An isoleucine flanked by acidic residues is the most distinctive feature of this site on acyl carrier protein: a hydrophobic knob at one end of a negatively charged helix.

Target sequence: MRQTESIDETVDEIVAESLAVTKRSFDDDSNLEAEPLAIESIDVLDIAQALDAELDVHASANDLESLDTVGDLKDFVDAKYDGK

Starting minibinder, 67 residues: SEKEKIIKKMIRVLELLEKRGDYIESLVKKAEENPGDEKIIEKISFQTGLYIGLLEIFKELVEELLQ

Folding the sequences together gives this model.
Amino acid sequence: MRQTESIDETVDEIVAESLAVTKRSFDDDSNLEAEPLAIESIDVLDIAQALDAELDVHASANDLESLDTVGDLKDFVDAKYDGK
Amino acid sequence: SEKEKIIKKMIRVLELLEKRGDYIESLVKKAEENPGDEKIIEKISFQTGLYIGLLEIFKELVEELLQ
Repeated sequence: MRQTESIDETVDEIVAESLAVTKRSFDDDSNLEAEPLAIESIDVLDIAQALDAELDVHASANDLESLDTVGDLKDFVDAKYDGK
Repeated sequence: SEKEKIIKKMIRVLELLEKRGDYIESLVKKAEENPGDEKIIEKISFQTGLYIGLLEIFKELVEELLQ
């Protein structure tokens, strides 16, 4: 199992917890701003905190707000994590 | 109501501020235990920026509530 898959699973957990949704309700193609995720500024900051705390990934609010899908978020996190 | 929605968001922000404050405090203690560890200092700086962002959101919610 690749480390990227473990990181991707952690991102799914962070998204589910911060946005108060189940992992079954979204996939990588899900748009962060659309239902059921419906990300807001509070959620962006909560996700940024969790990414730093759990993965040592520093994502600014601007970085996260520029992303469209859960898959885009995973790609961002994977790139940042690999560069550590 | 609209005011109830604003108050619910304010409560969530306060809960996050408390959790963030606790985490930052734990990082400060780790920094004291590991002088010269620049990574811990970077985390504190980053987390403080997030904390300030939450404070700004709270101020905006108060302004909305008072309208």

All structures and outcomes here are computed, not measured, and real binding may differ.

The knob, target I42, lies against binder K9, R12 and V13 from the first helix and I57 from the second. The two helices continue along the target past its D46, Q49 and D52. Each candidate makes one change to the best design so far, and only improvements are carried forward.

## Methionine at position 46

The change is F to M at position 46, in the binder's second helix, where the ring rests against target D52, H58 and A59. This variant should bind far less tightly than the starting design. Methionine still meets D52 and H58 but loses A59, suggesting that a flexible chain covers this surface less well than a broad ring.

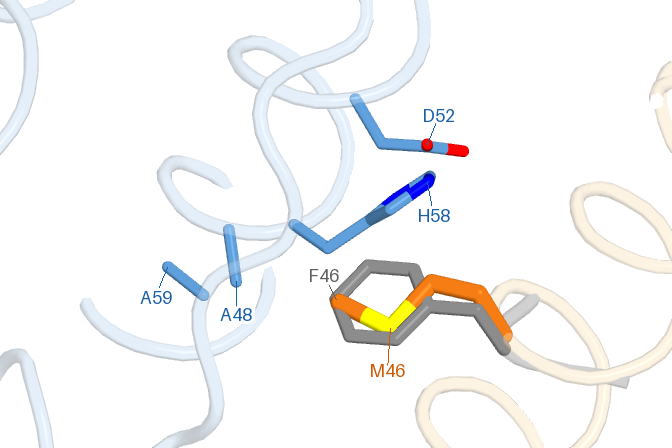
F to M at position 46, with the old side chain gray, the new one orange, and target A48, D52, H58 and A59 blue. The close-ups each come from a single predicted structure, whose polar contacts are dashed; the description keeps to bonds found in a majority of the models.

## Phenylalanine at position 50

One turn along, L to F at position 50 replaces a leucine lying against target A48 and Q49. Compared with the starting design, predicted binding is far worse. The ring keeps both partners, and binder Q47 gains contact with Q49, so the contacts alone do not explain the loss.

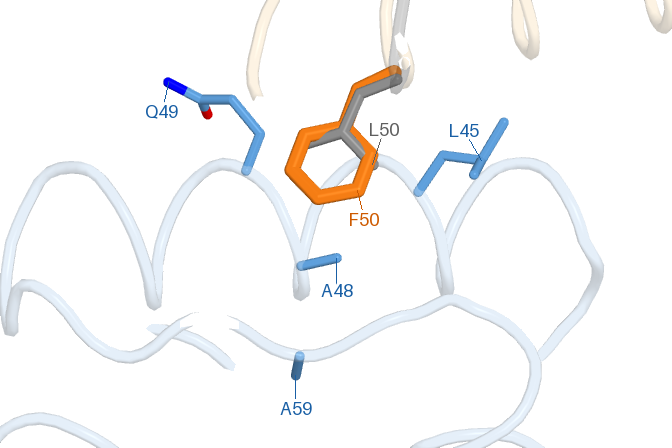
L to F at position 50, with target L45, A48, Q49 and A59.

## Histidine at position 39

K to H at position 39 replaces a second-helix lysine that has no lasting contact with the target. If it is introduced, the expected result is a large improvement in binding over the start. Histidine forms a hydrogen bond with target D56, perhaps because its shorter, stiffer side chain holds a donor in place more readily. The change is carried forward.

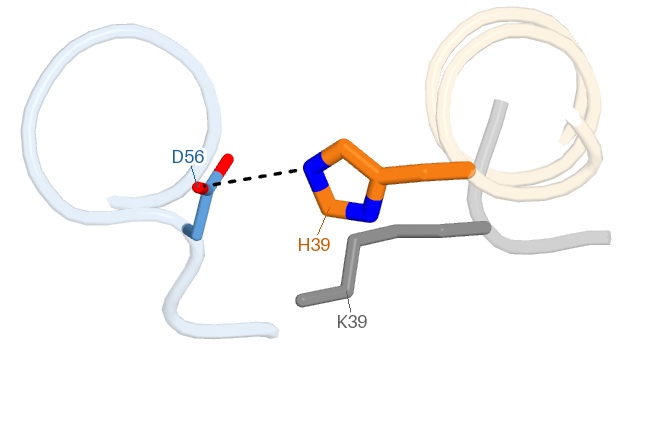
K to H at position 39, with target D56.

## Phenylalanine at position 54

L to F at position 54 enlarges a second-helix residue that touches target L45. The change is predicted to weaken binding greatly relative to the best design so far. The ring retains L45 and reaches target D46, where it may crowd a carboxylate that prefers water or a polar partner.

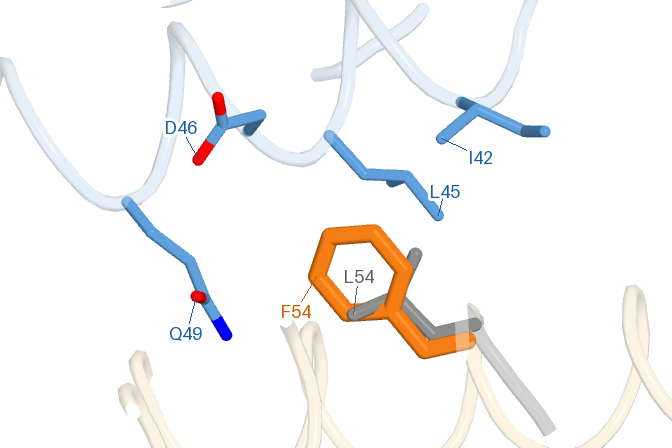
L to F at position 54, with target I42, L45, D46 and Q49.

## Tyrosine at position 50

L to Y at position 50 replaces the leucine beside target A48 and Q49. This candidate should bind far less tightly than the best design so far. Tyrosine keeps those neighbours, touches target D52 and hydrogen-bonds to the backbone of A59, while binder F46 loses D52. The two rings may be competing for space.

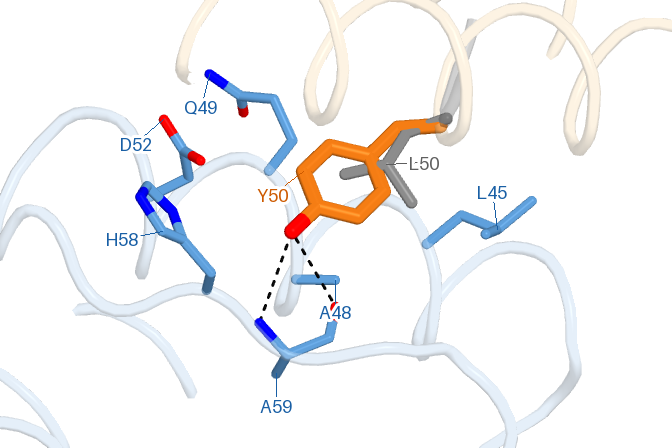
L to Y at position 50, with target A48, Q49, D52 and A59.

## Valine at position 20

R to V at position 20 removes a first-helix arginine that forms a salt bridge with target D46 and lies against Q49, hydrogen-bonding to it. Against the best design so far, computed binding is better, and the change is kept alongside H39. Valine still touches Q49, binder K19 takes over the bridge to D46, and binder F46 gains target A48. A smaller residue plausibly lets the helices settle while its neighbour supplies the charge.

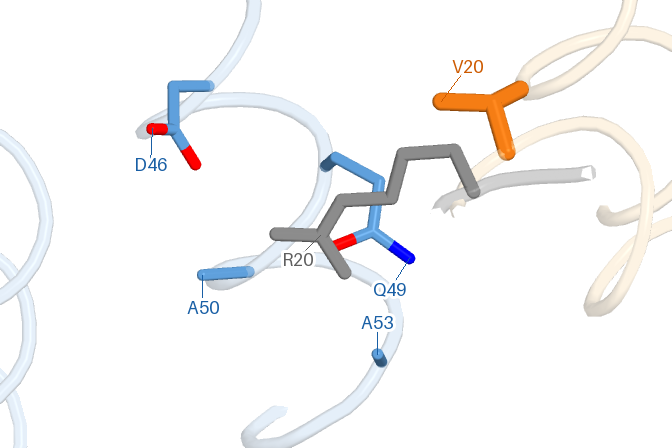
R to V at position 20, with target D46, Q49, A50 and A53.

## Leucine at position 20

V to L at position 20 lengthens the new side chain facing target Q49. With this change, binding is expected to stay about the same, so valine remains. Leucine also touches Q49, and binder Q47 gains contact with that residue, including a bond to its backbone. Either aliphatic side chain seems adequate.

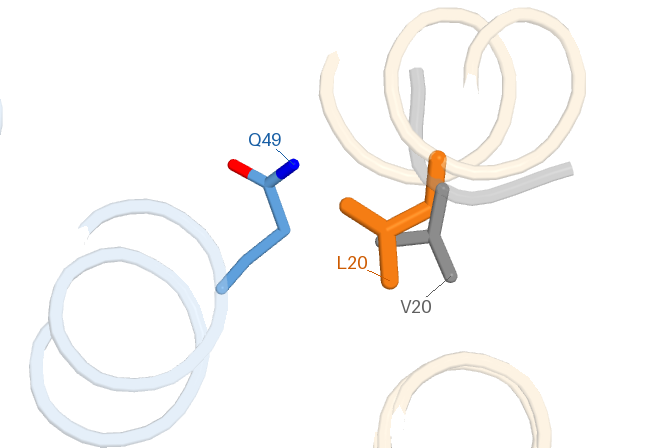
V to L at position 20, with target Q49.

## Tyrosine at position 12

R to Y at position 12 replaces a first-helix arginine that covers target I42, forms salt bridges with D43 and D46, and hydrogen-bonds to the backbone of S18. The change has essentially no predicted effect on binding, and arginine stays. Tyrosine preserves the I42 and S18 contacts and hydrogen-bonds to both aspartates, also leaning against D46. These interactions apparently make up for the missing charge.

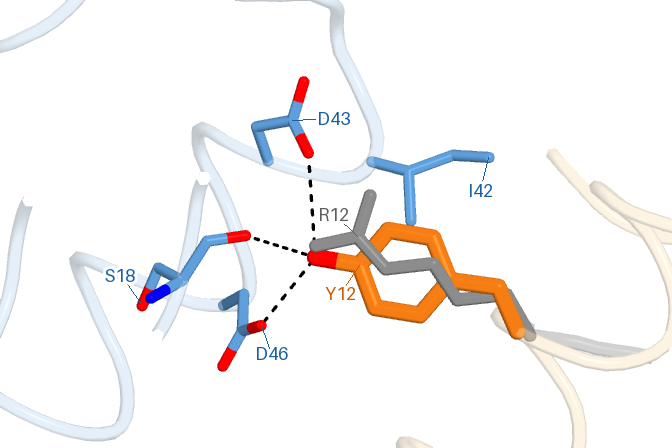
R to Y at position 12, with target S18, I42, D43 and D46.

## Tyrosine at position 43

K to Y at position 43 removes a second-helix lysine that pairs with target D52 and D56 and hydrogen-bonds to the D52 backbone. The variant should bind far less tightly than the best design so far. Tyrosine touches target D56 and H58 and hydrogen-bonds to D56, but the salt bridges vanish, as does that between binder K19 and target D46. Positive charge probably matters between these acids.

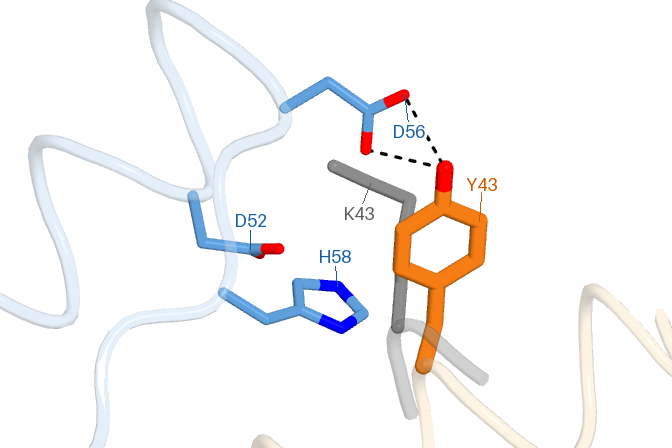
K to Y at position 43, with target D52, D56 and H58.

## Phenylalanine at position 19

K to F at position 19 replaces the first-helix lysine now paired with target D46. Set beside the best design so far, the candidate is predicted to bind far worse. The ring lies against target Q49 instead, which appears to be a poor exchange for a salt bridge.

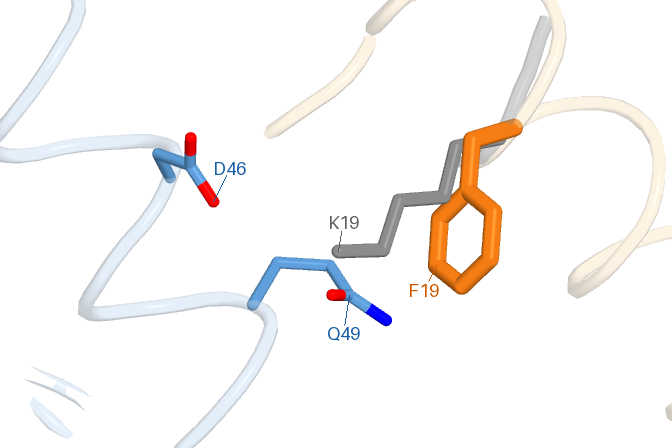
K to F at position 19, with target D46 and Q49.

## Tyrosine at position 13

V to Y at position 13 puts a large ring where a first-helix valine meets target I42. If it is introduced, binding is expected to suffer. Tyrosine keeps I42, but binder K9 loses target E40 and I42, and binder R12 gains E40 while releasing the S18 backbone. Despite added contacts farther along the interface, the bulk seems to disturb the arrangement around the knob.

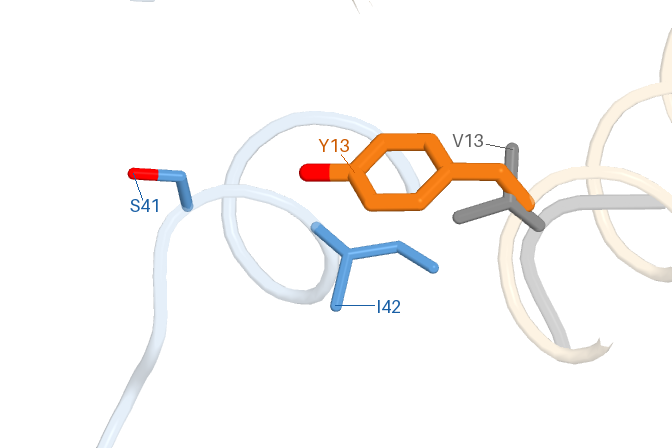
V to Y at position 13, with target S41 and I42.

## Alanine at position 12

R to A at position 12 trims away the side chain that reaches target S18, I42, D43 and D46. The change weakens modelled binding. Alanine only grazes I42, and binder K9 loses its contact there too. Taken with the tyrosine candidate, this suggests that the position needs reach and polar bonds more than charge itself.

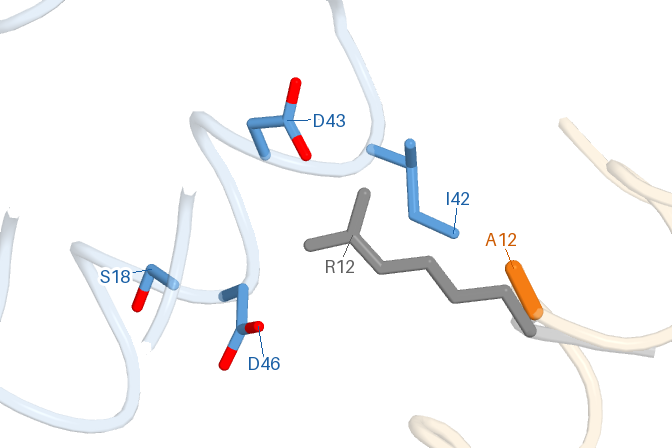
R to A at position 12, with target S18, I42, D43 and D46.

## Tyrosine at position 50, with V20

L to Y at position 50 again replaces the leucine against target A48 and Q49, now in a binder carrying V20. This variant should bind about as well as the best design so far, and leucine is retained. Tyrosine adds target D52 and A59, bonding to the latter's backbone, and binder Q47 engages Q49, while binder F46 loses A48, D52 and A59. Gains and losses may cancel. Only position 20 differs from the earlier Y50 candidate, so the predicted cost of this ring depends on its surroundings.

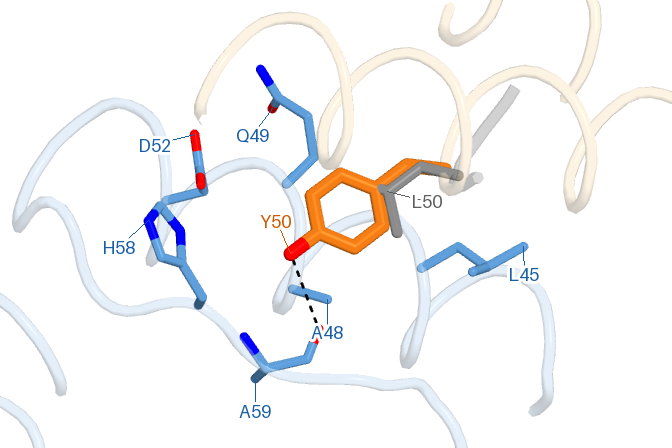
L to Y at position 50, with target A48, Q49, D52 and A59.

## Proline at position 20

V to P at position 20 replaces the valine touching target Q49. Relative to the best design so far, computed binding is far worse. Proline scarcely reaches Q49, and contacts disappear between binder Y23 and target A53, binder K43 and the D52 backbone, and binder F46 and A48. Lacking an amide hydrogen, proline probably distorts the helix and shifts the wider interface.

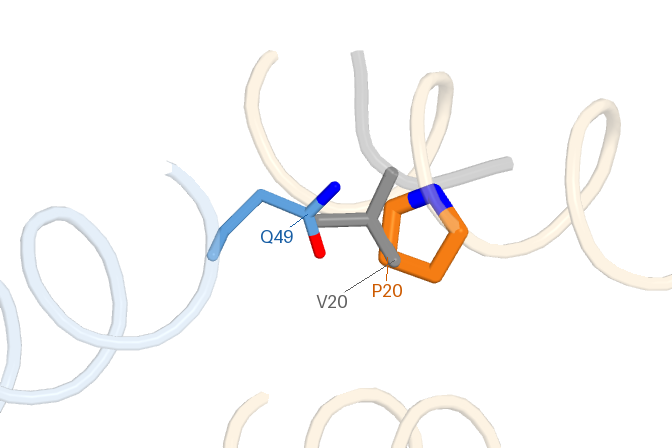
V to P at position 20, with target Q49.

## Proline at position 16

L to P at position 16 replaces a first-helix leucine resting against target D46. If this change is made, the prediction is impaired binding. Proline still touches D46, but binder R12 trades D46 and the S18 backbone for target E40, and binder K9 leaves I42. Local strain in the helix is a likely cause.

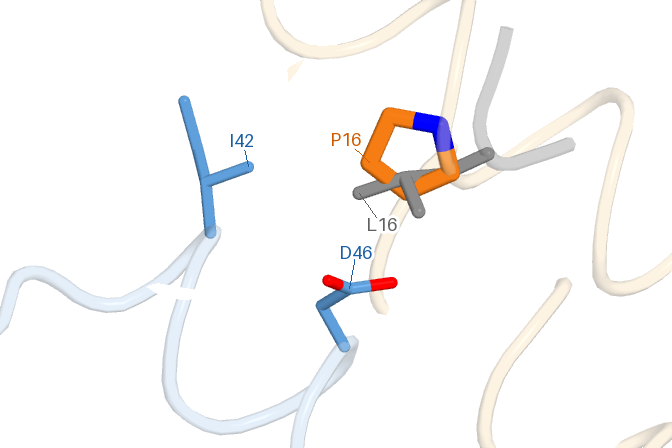
L to P at position 16, with target I42 and D46.

## Aspartate at position 16

L to D at position 16 exchanges the same leucine, beside target D46, for an acid. The change is expected to weaken binding sharply. Two carboxylates now lie close together and presumably repel, while binder K19 loses its bridge to D46 and binder V20 parts from Q49.

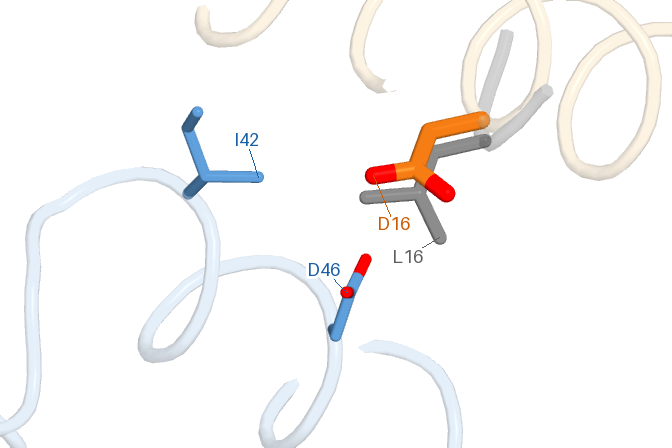
L to D at position 16, with target I42 and D46.

## Phenylalanine at position 50, with V20 and H39

L to F at position 50 replaces the leucine against target A48 and Q49, this time with V20 and H39 in the binder. The candidate should bind less tightly than the best design so far. The ring keeps both partners and binder Q47 gains a hydrogen bond to Q49, but binder F46 loses A48. Crowding is possible, although the tolerance of tyrosine in this same setting argues against size as the whole explanation.

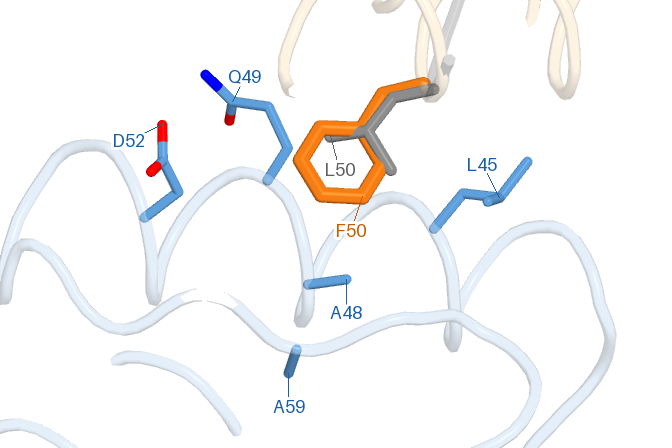
L to F at position 50, with target L45, A48, Q49, D52 and A59.

## The resulting design

The best design overall combines K to H at position 39 with R to V at position 20. It is predicted to bind far better than the start, with a confidently modelled interface.

Final sequence: SEKEKIIKKMIRVLELLEKVGDYIESLVKKAEENPGDEHIIEKISFQTGLYIGLLEIFKELVEELLQ

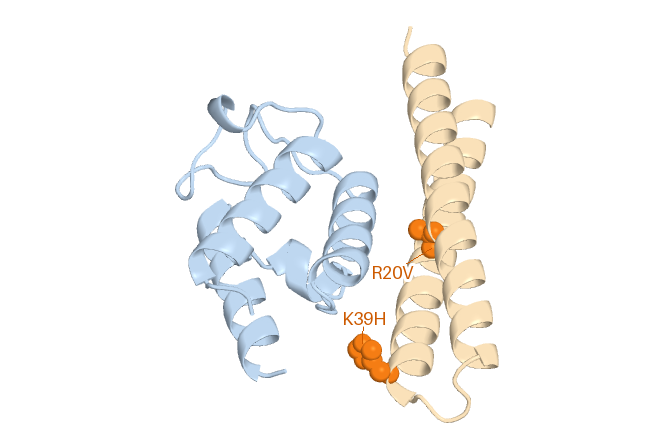
The final complex, with the target pale blue, the binder pale orange, and the changed side chains V20 and H39 as orange spheres.

The predictions favor a binder that answers the target's acids with positive charges and hydrogen-bond donors: K19 for target D46, K43 for D52 and D56, and H39 for D56. Binder position 12 calls for a long side chain, arginine or tyrosine, that covers target I42 while bonding to the polar groups around it.

Among these polar anchors, they favor closely fitted nonpolar residues on the binder: V13 against target I42, L16 against D46, valine or leucine at position 20 against Q49, L54 against L45, and the F46 ring across A48, D52, H58 and A59. Leucine is the most dependable choice at binder position 50, where an aromatic ring at best breaks even. The predictions argue against rings at binder positions 13, 19, 43 and 54, proline within the first helix, and an acid facing target D46.